# A nanobody against trigger factor, mutation by mutation

A tyrosine in a loop of the target, flanked in sequence by valine, leucine and prolines, was the landmark of this site. Nearby helices added both hydrophobic and charged side chains. The target was trigger factor from the Microgenomates group, possibly a single domain of it.

Target sequence: MIKSSPQLSSLNKLPNGTIELSLTVRWSDIQKGYEKEVTEAIANAELPGFRKGKAPRNLVEAKLDKSHLYSHAVQHLLPEAYAAAVKTHNLKPVLYPQIKILKGQENQDWEFQAITCEAPSVILPEKLSSDLNTLRQKSQVKIPDLLVEEEANHRLASLAENITKLGLTSKQYLASKKLTPESLKAQISQNSRTDLETEFTLLHLQSVQKLPDRKSTLDFLQKLV

Starting nanobody: QVQLVETGGGLVQPGGSLRLSCTASGFAFGFYNMNWVRQAPGKGLEWLSLISGDGDETSYADSVKGRFTISRDNAKNTLYLQMNSLQPDDTAVYFCARSRYALPPGDPEFLDHWGQGTQVTVSS

Structure prediction before any mutation:
Amino acid sequence: MIKSSPQLSSLNKLPNGTIELSLTVRWSDIQKGYEKEVTEAIANAELPGFRKGKAPRNLVEAKLDKSHLYSHAVQHLLPEAYAAAVKTHNLKPVLYPQIKILKGQENQDWEFQAITCEAPSVILPEKLSSDLNTLRQKSQVKIPDLLVEEEANHRLASLAENITKLGLTSKQYLASKKLTPESLKAQISQNSRTDLETEFTLLHLQSVQKLPDRKSTLDFLQKLV
Amino acid sequence: QVQLVETGGGLVQPGGSLRLSCTASGFAFGFYNMNWVRQAPGKGLEWLSLISGDGDETSYADSVKGRFTISRDNAKNTLYLQMNSLQPDDTAVYFCARSRYALPPGDPEFLDHWGQGTQVTVSS
Repeated sequence: MIKSSPQLSSLNKLPNGTIELSLTVRWSDIQKGYEKEVTEAIANAELPGFRKGKAPRNLVEAKLDKSHLYSHAVQHLLPEAYAAAVKTHNLKPVLYPQIKILKGQENQDWEFQAITCEAPSVILPEKLSSDLNTLRQKSQVKIPDLLVEEEANHRLASLAENITKLGLTSKQYLASKKLTPESLKAQISQNSRTDLETEFTLLHLQSVQKLPDRKSTLDFLQKLV
Repeated sequence: QVQLVETGGGLVQPGGSLRLSCTASGFAFGFYNMNWVRQAPGKGLEWLSLISGDGDETSYADSVKGRFTISRDNAKNTLYLQMNSLQPDDTAVYFCARSRYALPPGDPEFLDHWGQGTQVTVSS
């Protein structure tokens, strides 16, 4: 079990709500993961002249793609390192991290950047409105830019899938709506931000009013006026 | 390219057991919360269970609590569902699905990638 310590991670919070974590995965742990994979390969190896599991290590290892095994070991270590860093820095990420490799050389510690964001804080107005748009506008909620971007990208991907199902090209769809790729992205981003503001405001209201779900929260609002 | 492939479905007698598997590829499996969802004939989607990326936290719908067990093996990029005490109303197509966000909780609308499903039929 790998546990991150303060020297294995560092945190940088940006003004737009983006969180950058620098993560170090020690070479010793990568090598241990590699050795585990080689040990399993030896146990399962069926080479000419040897019984299953009895082939010499050097013969089995020579047939393996070492770079692939190191990368595979890191793929299993990195989520653990990230989880430990989240705990160490007392973070509550809302997004799964975007991962960038910073250093990935044999016989050296590997370094990564994990990019995420946290759920926004919400301040409700003194007088609650049954109108969701008014409630959203009167509440203080700032959605991290990264969260808006992720939601917008998801909506664009869903749209592309639906356009394909209709047998249209992207160009045909954009022309029918009188949009450019840029204006479509801007429209979806704005709608994503507005919807996220509403949903986090409702989620906060649900929490402070101790209501069981979104529907009951909406019912609560309707009864206020 | 994210890919989820379910296996292990089939025909089982009432009271029987079945273990479903879901093999993941194209993403860093160990980061993501994973879910099982089912769809009975002529019905909507029913969320069944969630397991956290590291496997330390699980949750279950009341309809399956105590009978179904979710687990994962991150070394094999595989998600499992052990189903015990199966009844005819457990007949459905079972899907594994990846959570889109770490928060909020697992509503089916917050699942971004789905497998093609595996059929489970409970019948004498």

All structures and outcomes here were computed predictions, not laboratory measurements. Numbering is sequential along each chain and follows no antibody scheme.

At the start, the nanobody's CDR1 and CDR3 loops met around that tyrosine, target Tyr96. Each variant was compared with the reference, the best design up to that point.

## G30M/F31S

The CDR1 variant G30M/F31S ranked worse than the start. Binder Gly30 had only grazed target Pro79, whereas Phe31 had nestled among target Leu78, Pro79, Tyr82, Pro97 and Ile99. The variant could not be placed reliably. Serine probably left this hydrophobic patch uncovered, though the methionine may also have interfered.

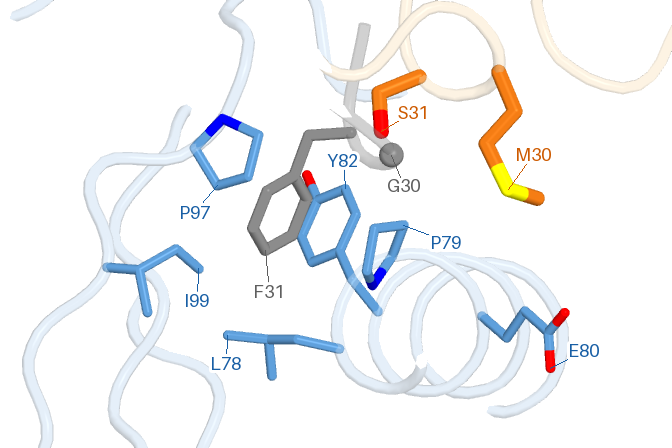
G30M/F31S near target Leu78, Pro79 and Tyr82, with old side chains gray, new ones orange and target residues blue. Throughout, dashed lines are the polar contacts of just the one model drawn; the text goes by what most predictions agree on, which may be fewer bonds.

## Y32E/S99T

Y32E/S99T was predicted to diminish binding greatly. Both original residues had rested against target Tyr96, and no dependable arrangement emerged for the variant. Exchanging an aromatic ring for a charge may have spoiled that contact, as may threonine's extra methyl group.

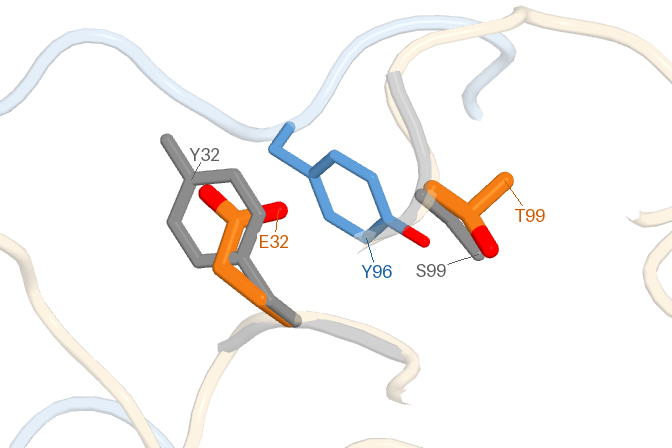
Y32E/S99T beside target Tyr96, overlaid on the reference's pose.

## L103T/P105L

In CDR3, L103T/P105L ranked better and became the reference. Binder Leu103 had touched target Val94. Threonine kept that contact, reached target Phe200 and hydrogen-bonded to the backbone of target Pro93. Binder Pro105 had lacked a consistent partner, while leucine lay against target Glu199 and Phe200. Either mutation, or both, could have supplied the gain.

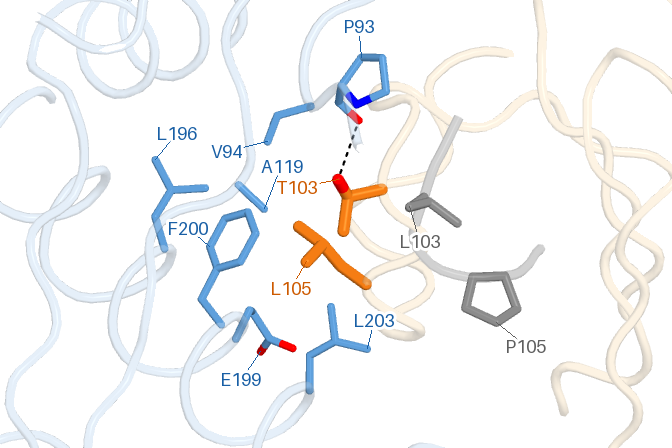
L103T/P105L with target Pro93, Val94, Glu199 and Phe200.

## A102N/L105D

A102N/L105D ranked far worse. Binder Asn102 retained alanine's contacts with target Val94 and Tyr96 and added a hydrogen bond to the target's Pro93 backbone. Binder Asp105, however, gave up leucine's packing and brought a negative charge near target Glu199. Repulsion was a plausible cause, although neither mutation was tested alone.

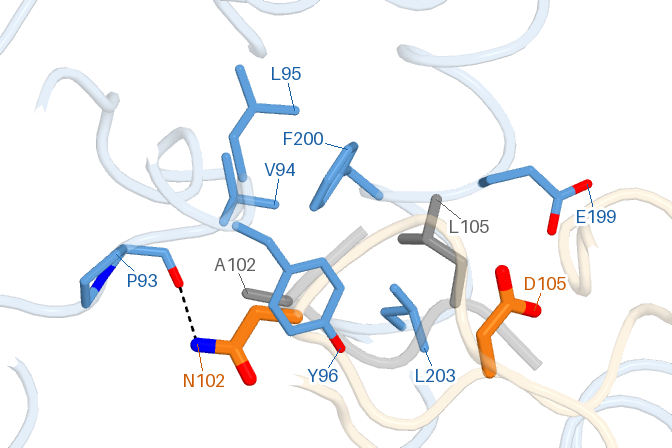
A102N/L105D with target Pro93, Val94, Glu199 and Phe200.

## Y32V/T103G

Predicted binding diminished sharply with Y32V/T103G. Binder Val32 still met target Tyr96, but Gly103 merely brushed target Pro93 and Val94, without threonine's hydrogen bond or its contact with target Phe200. Those losses suggested a cause, though the smaller side chain at position 32 could have contributed.

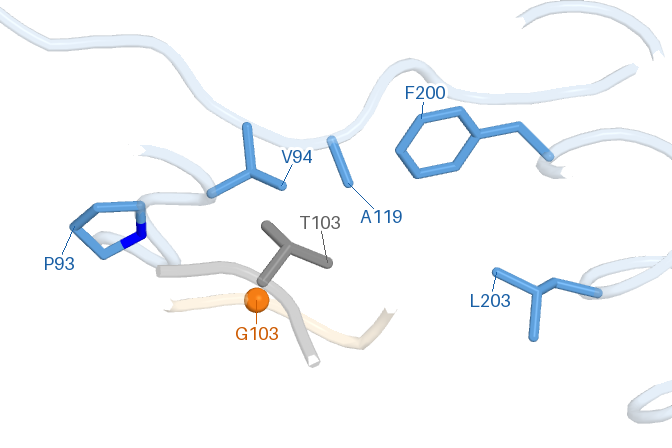
T103G with target Pro93, Val94 and Phe200.

## E109Y

E109Y was predicted to boost binding and was carried forward. Binder Glu109 had made no lasting contact, whereas tyrosine hydrogen-bonded to target Glu151 and Arg155. A hydroxyl can both donate and accept hydrogen bonds, which probably suited this oppositely charged pair on a helix.

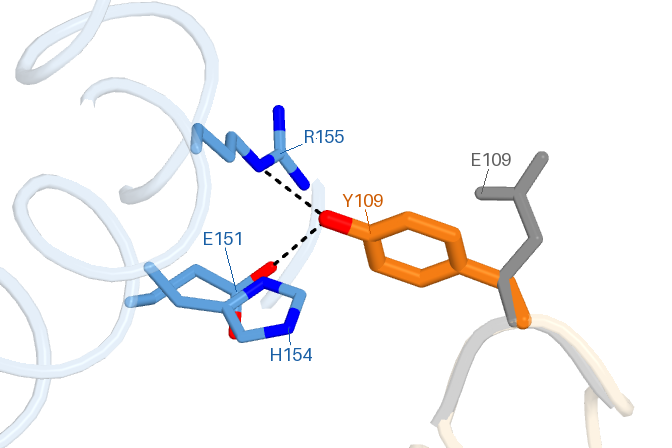
E109Y with target Glu151, His154 and Arg155.

## Y101V/D107E

Y101V/D107E ranked far worse than the new reference. Binder Tyr101 had fitted against target Val94, Leu95 and Leu147 and hydrogen-bonded to target Glu151. Valine kept only the main-chain hydrogen bond to target Tyr96. Binder Glu107, despite conserving the charge, lost aspartate's salt bridge to target Arg214, so both positions gave something up.

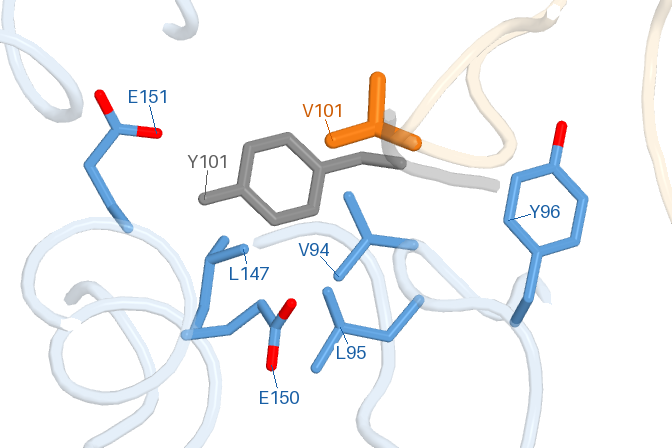
Y101V with target Val94, Leu95, Leu147 and Glu151.

## T103G

On its own, T103G was predicted to diminish binding greatly. Glycine lost the hydrogen bond to target Pro93 and the packing against target Val94 and Phe200, and binder Asp107 lost its salt bridge too. Threonine apparently both gripped the target and steadied CDR3, which flexible glycine would do poorly.

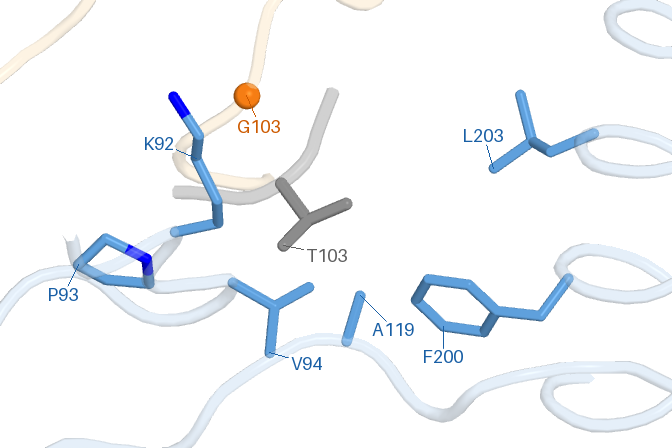
T103G with target Lys92, Pro93, Val94 and Phe200.

## Y101K

The single mutation Y101K ranked far worse. No trustworthy binding geometry was found, so lysine's contacts were unknown. Although it might in principle have paired with target Glu151, a flexible, charged chain was probably a poor substitute for a ring against target Val94, Leu95 and Leu147.

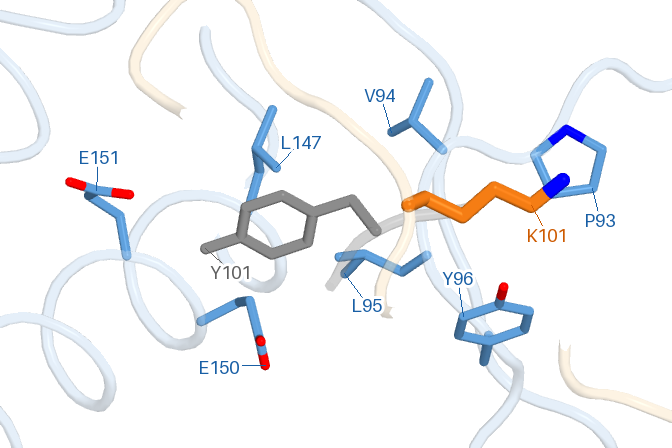
Y101K with target Val94, Leu95, Leu147 and Glu151.

## Y101F/T103G

Y101F/T103G also ranked far worse. Binder Phe101 preserved the ring's hydrophobic contacts but lost hydrogen bonding to target Glu151, while Gly103 again hardly reached the target. Because T103G alone had caused a large drop, this variant could not establish the value of the tyrosine hydroxyl.

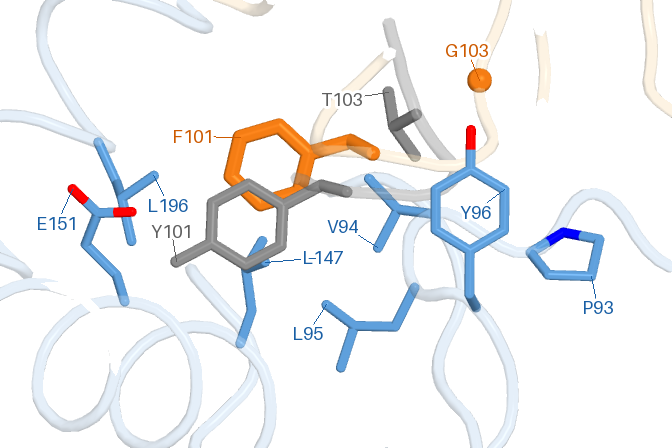
Y101F/T103G with target Pro93, Val94, Leu147 and Glu151.

## R100S

With R100S, predicted binding diminished steeply. Binder Arg100 had formed a salt bridge with target Glu151 and leaned against target His154. The variant's placement was uncertain, but serine presumably lacked both the reach and the charge for that role.

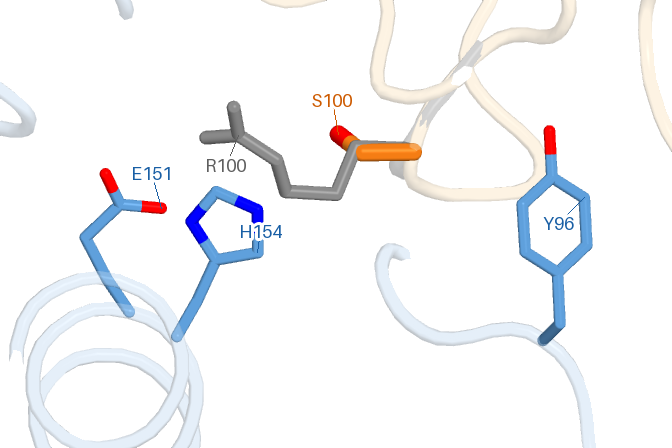
R100S overlaid on the reference's pose, with target Tyr96, Glu151 and His154.

## D54I/F110Y

D54I/F110Y ranked better and took over as the reference. In CDR2, Asp54 had touched target Ala83 and formed a salt bridge with target Lys87. Isoleucine traded that bridge for broader packing across target Pro79, Glu80 and Ala83. Binder Tyr110 stayed against target Glu199 but lost phenylalanine's contact with target Leu196. Better coverage of the helix by Ile54 was a reasonable explanation, but the mutations were not separated.

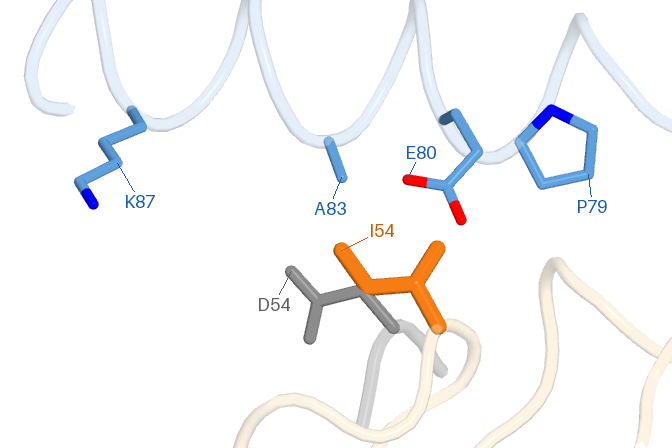
D54I with target Pro79, Glu80, Ala83 and Lys87.

## Y101N/T103F

Y101N/T103F was predicted to diminish binding severely. Binder Asn101 held only the main-chain bond to target Tyr96. Binder Phe103 reached target Phe200 and Leu203 but gave up target Val94 and the hydrogen bond to Pro93. Binder Leu105 lost its packing as well, suggesting that the loop had shifted.

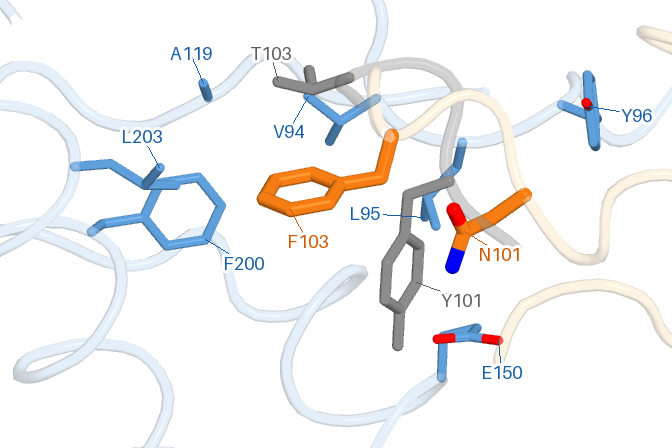
Y101N/T103F with target Val94, Tyr96, Phe200 and Leu203.

## Y32F/D107G

Y32F/D107G ranked about level with the reference and was not kept. Binder Phe32 maintained contact with target Tyr96. Glycine at binder position 107 removed the salt bridge to target Arg214, but also an unfavorable charge near target Glu199. These effects may have cancelled, or both may have been small.

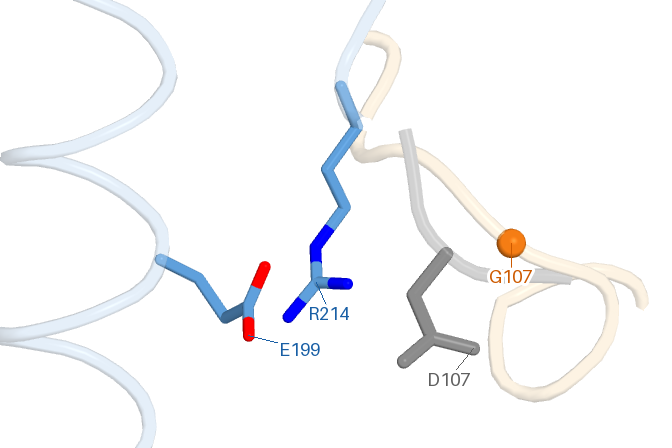
D107G with target Glu199 and Arg214.

## Y101M/D107Q

The pair Y101M/D107Q ranked worse. Binder Met101 kept target Leu95 and the main-chain bond to Tyr96, but no longer engaged target Val94, Leu147 or Glu151. Binder Gln107 lost the bridge to target Arg214. Since the previous variant had tolerated losing that bridge, methionine was the likelier cause.

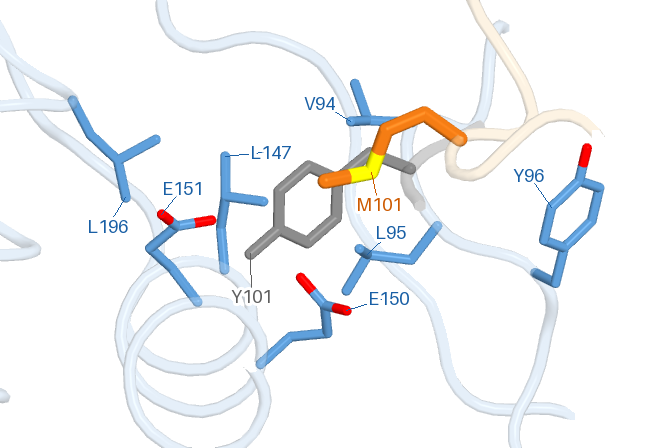
Y101M with target Val94, Leu95, Leu147 and Glu151.

## F31R/Y32E

F31R/Y32E greatly diminished predicted binding. The original rings had covered the target's hydrophobic patch around Tyr82 and the side of its Tyr96, and the variant had no reliable placement. Burying charged groups against these surfaces would probably have been costly.

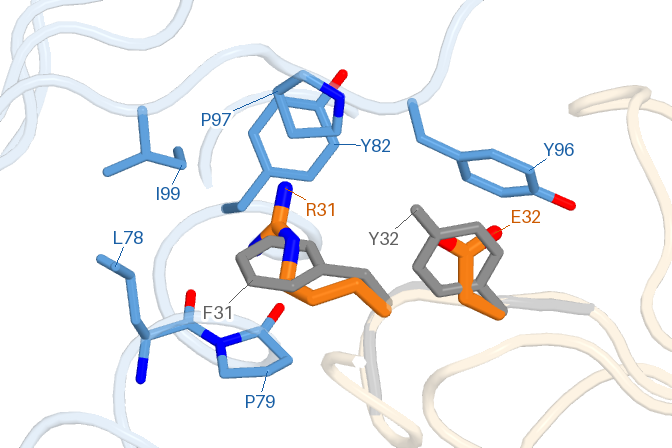
F31R/Y32E overlaid on the reference's pose, with target Leu78, Tyr82 and Tyr96.

## Y32F

Y32F alone left the ranking essentially unchanged, and the reference stood. Phenylalanine lay against target Tyr96 as tyrosine had, suggesting that the hydroxyl at binder position 32 contributed little.

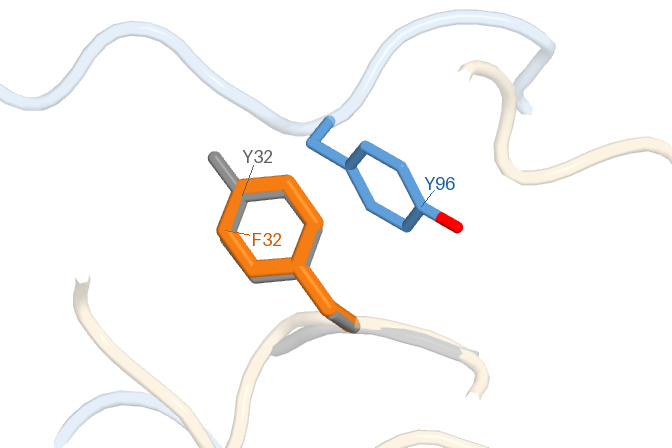
Y32F beside target Tyr96.

## The final design and what the target wanted

The best design combined D54I/L103T/P105L/E109Y/F110Y. It ranked far better than the start, and its interface was predicted with confidence.

Final nanobody: QVQLVETGGGLVQPGGSLRLSCTASGFAFGFYNMNWVRQAPGKGLEWLSLISGIGDETSYADSVKGRFTISRDNAKNTLYLQMNSLQPDDTAVYFCARSRYATPLGDPYYLDHWGQGTQVTVSS

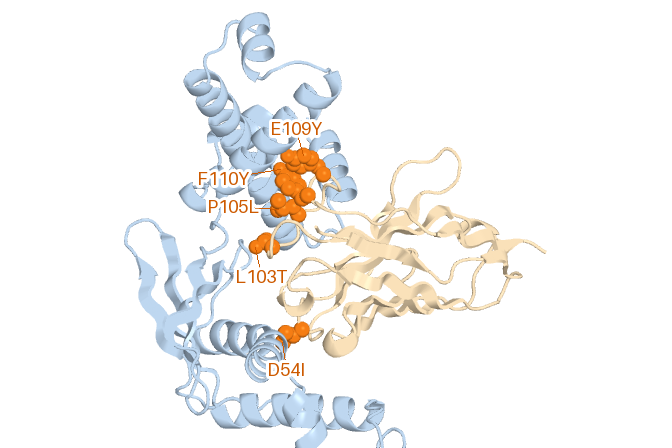
The final complex, with the target pale blue, the binder pale orange and side chains that differ from the start as orange spheres.

The predictions favored a CDR3 that followed the target's Pro93 to Tyr96 loop, secured by main-chain hydrogen bonds from binder Ser99, Tyr101 and Ala102. Single mutations gave the clearest support for binder Arg100, long and positive opposite target Glu151; Tyr101, with its ring against hydrophobic side chains; Thr103, compact and able both to pack and to hydrogen-bond; and Tyr109, reaching target Glu151 and Arg155.

Paired mutations suggested, less directly, an aromatic residue at binder position 31 and aliphatic ones at 54 and 105. Position 32 accepted tyrosine or phenylalanine, position 107 tolerated glycine, and the contribution of Tyr110 remained unresolved. The predictions disfavored serine at binder position 100, non-aromatic residues at 101, glycine at 103, and variants that put charges at 31 or 32 or an acid at 105 beside target Glu199.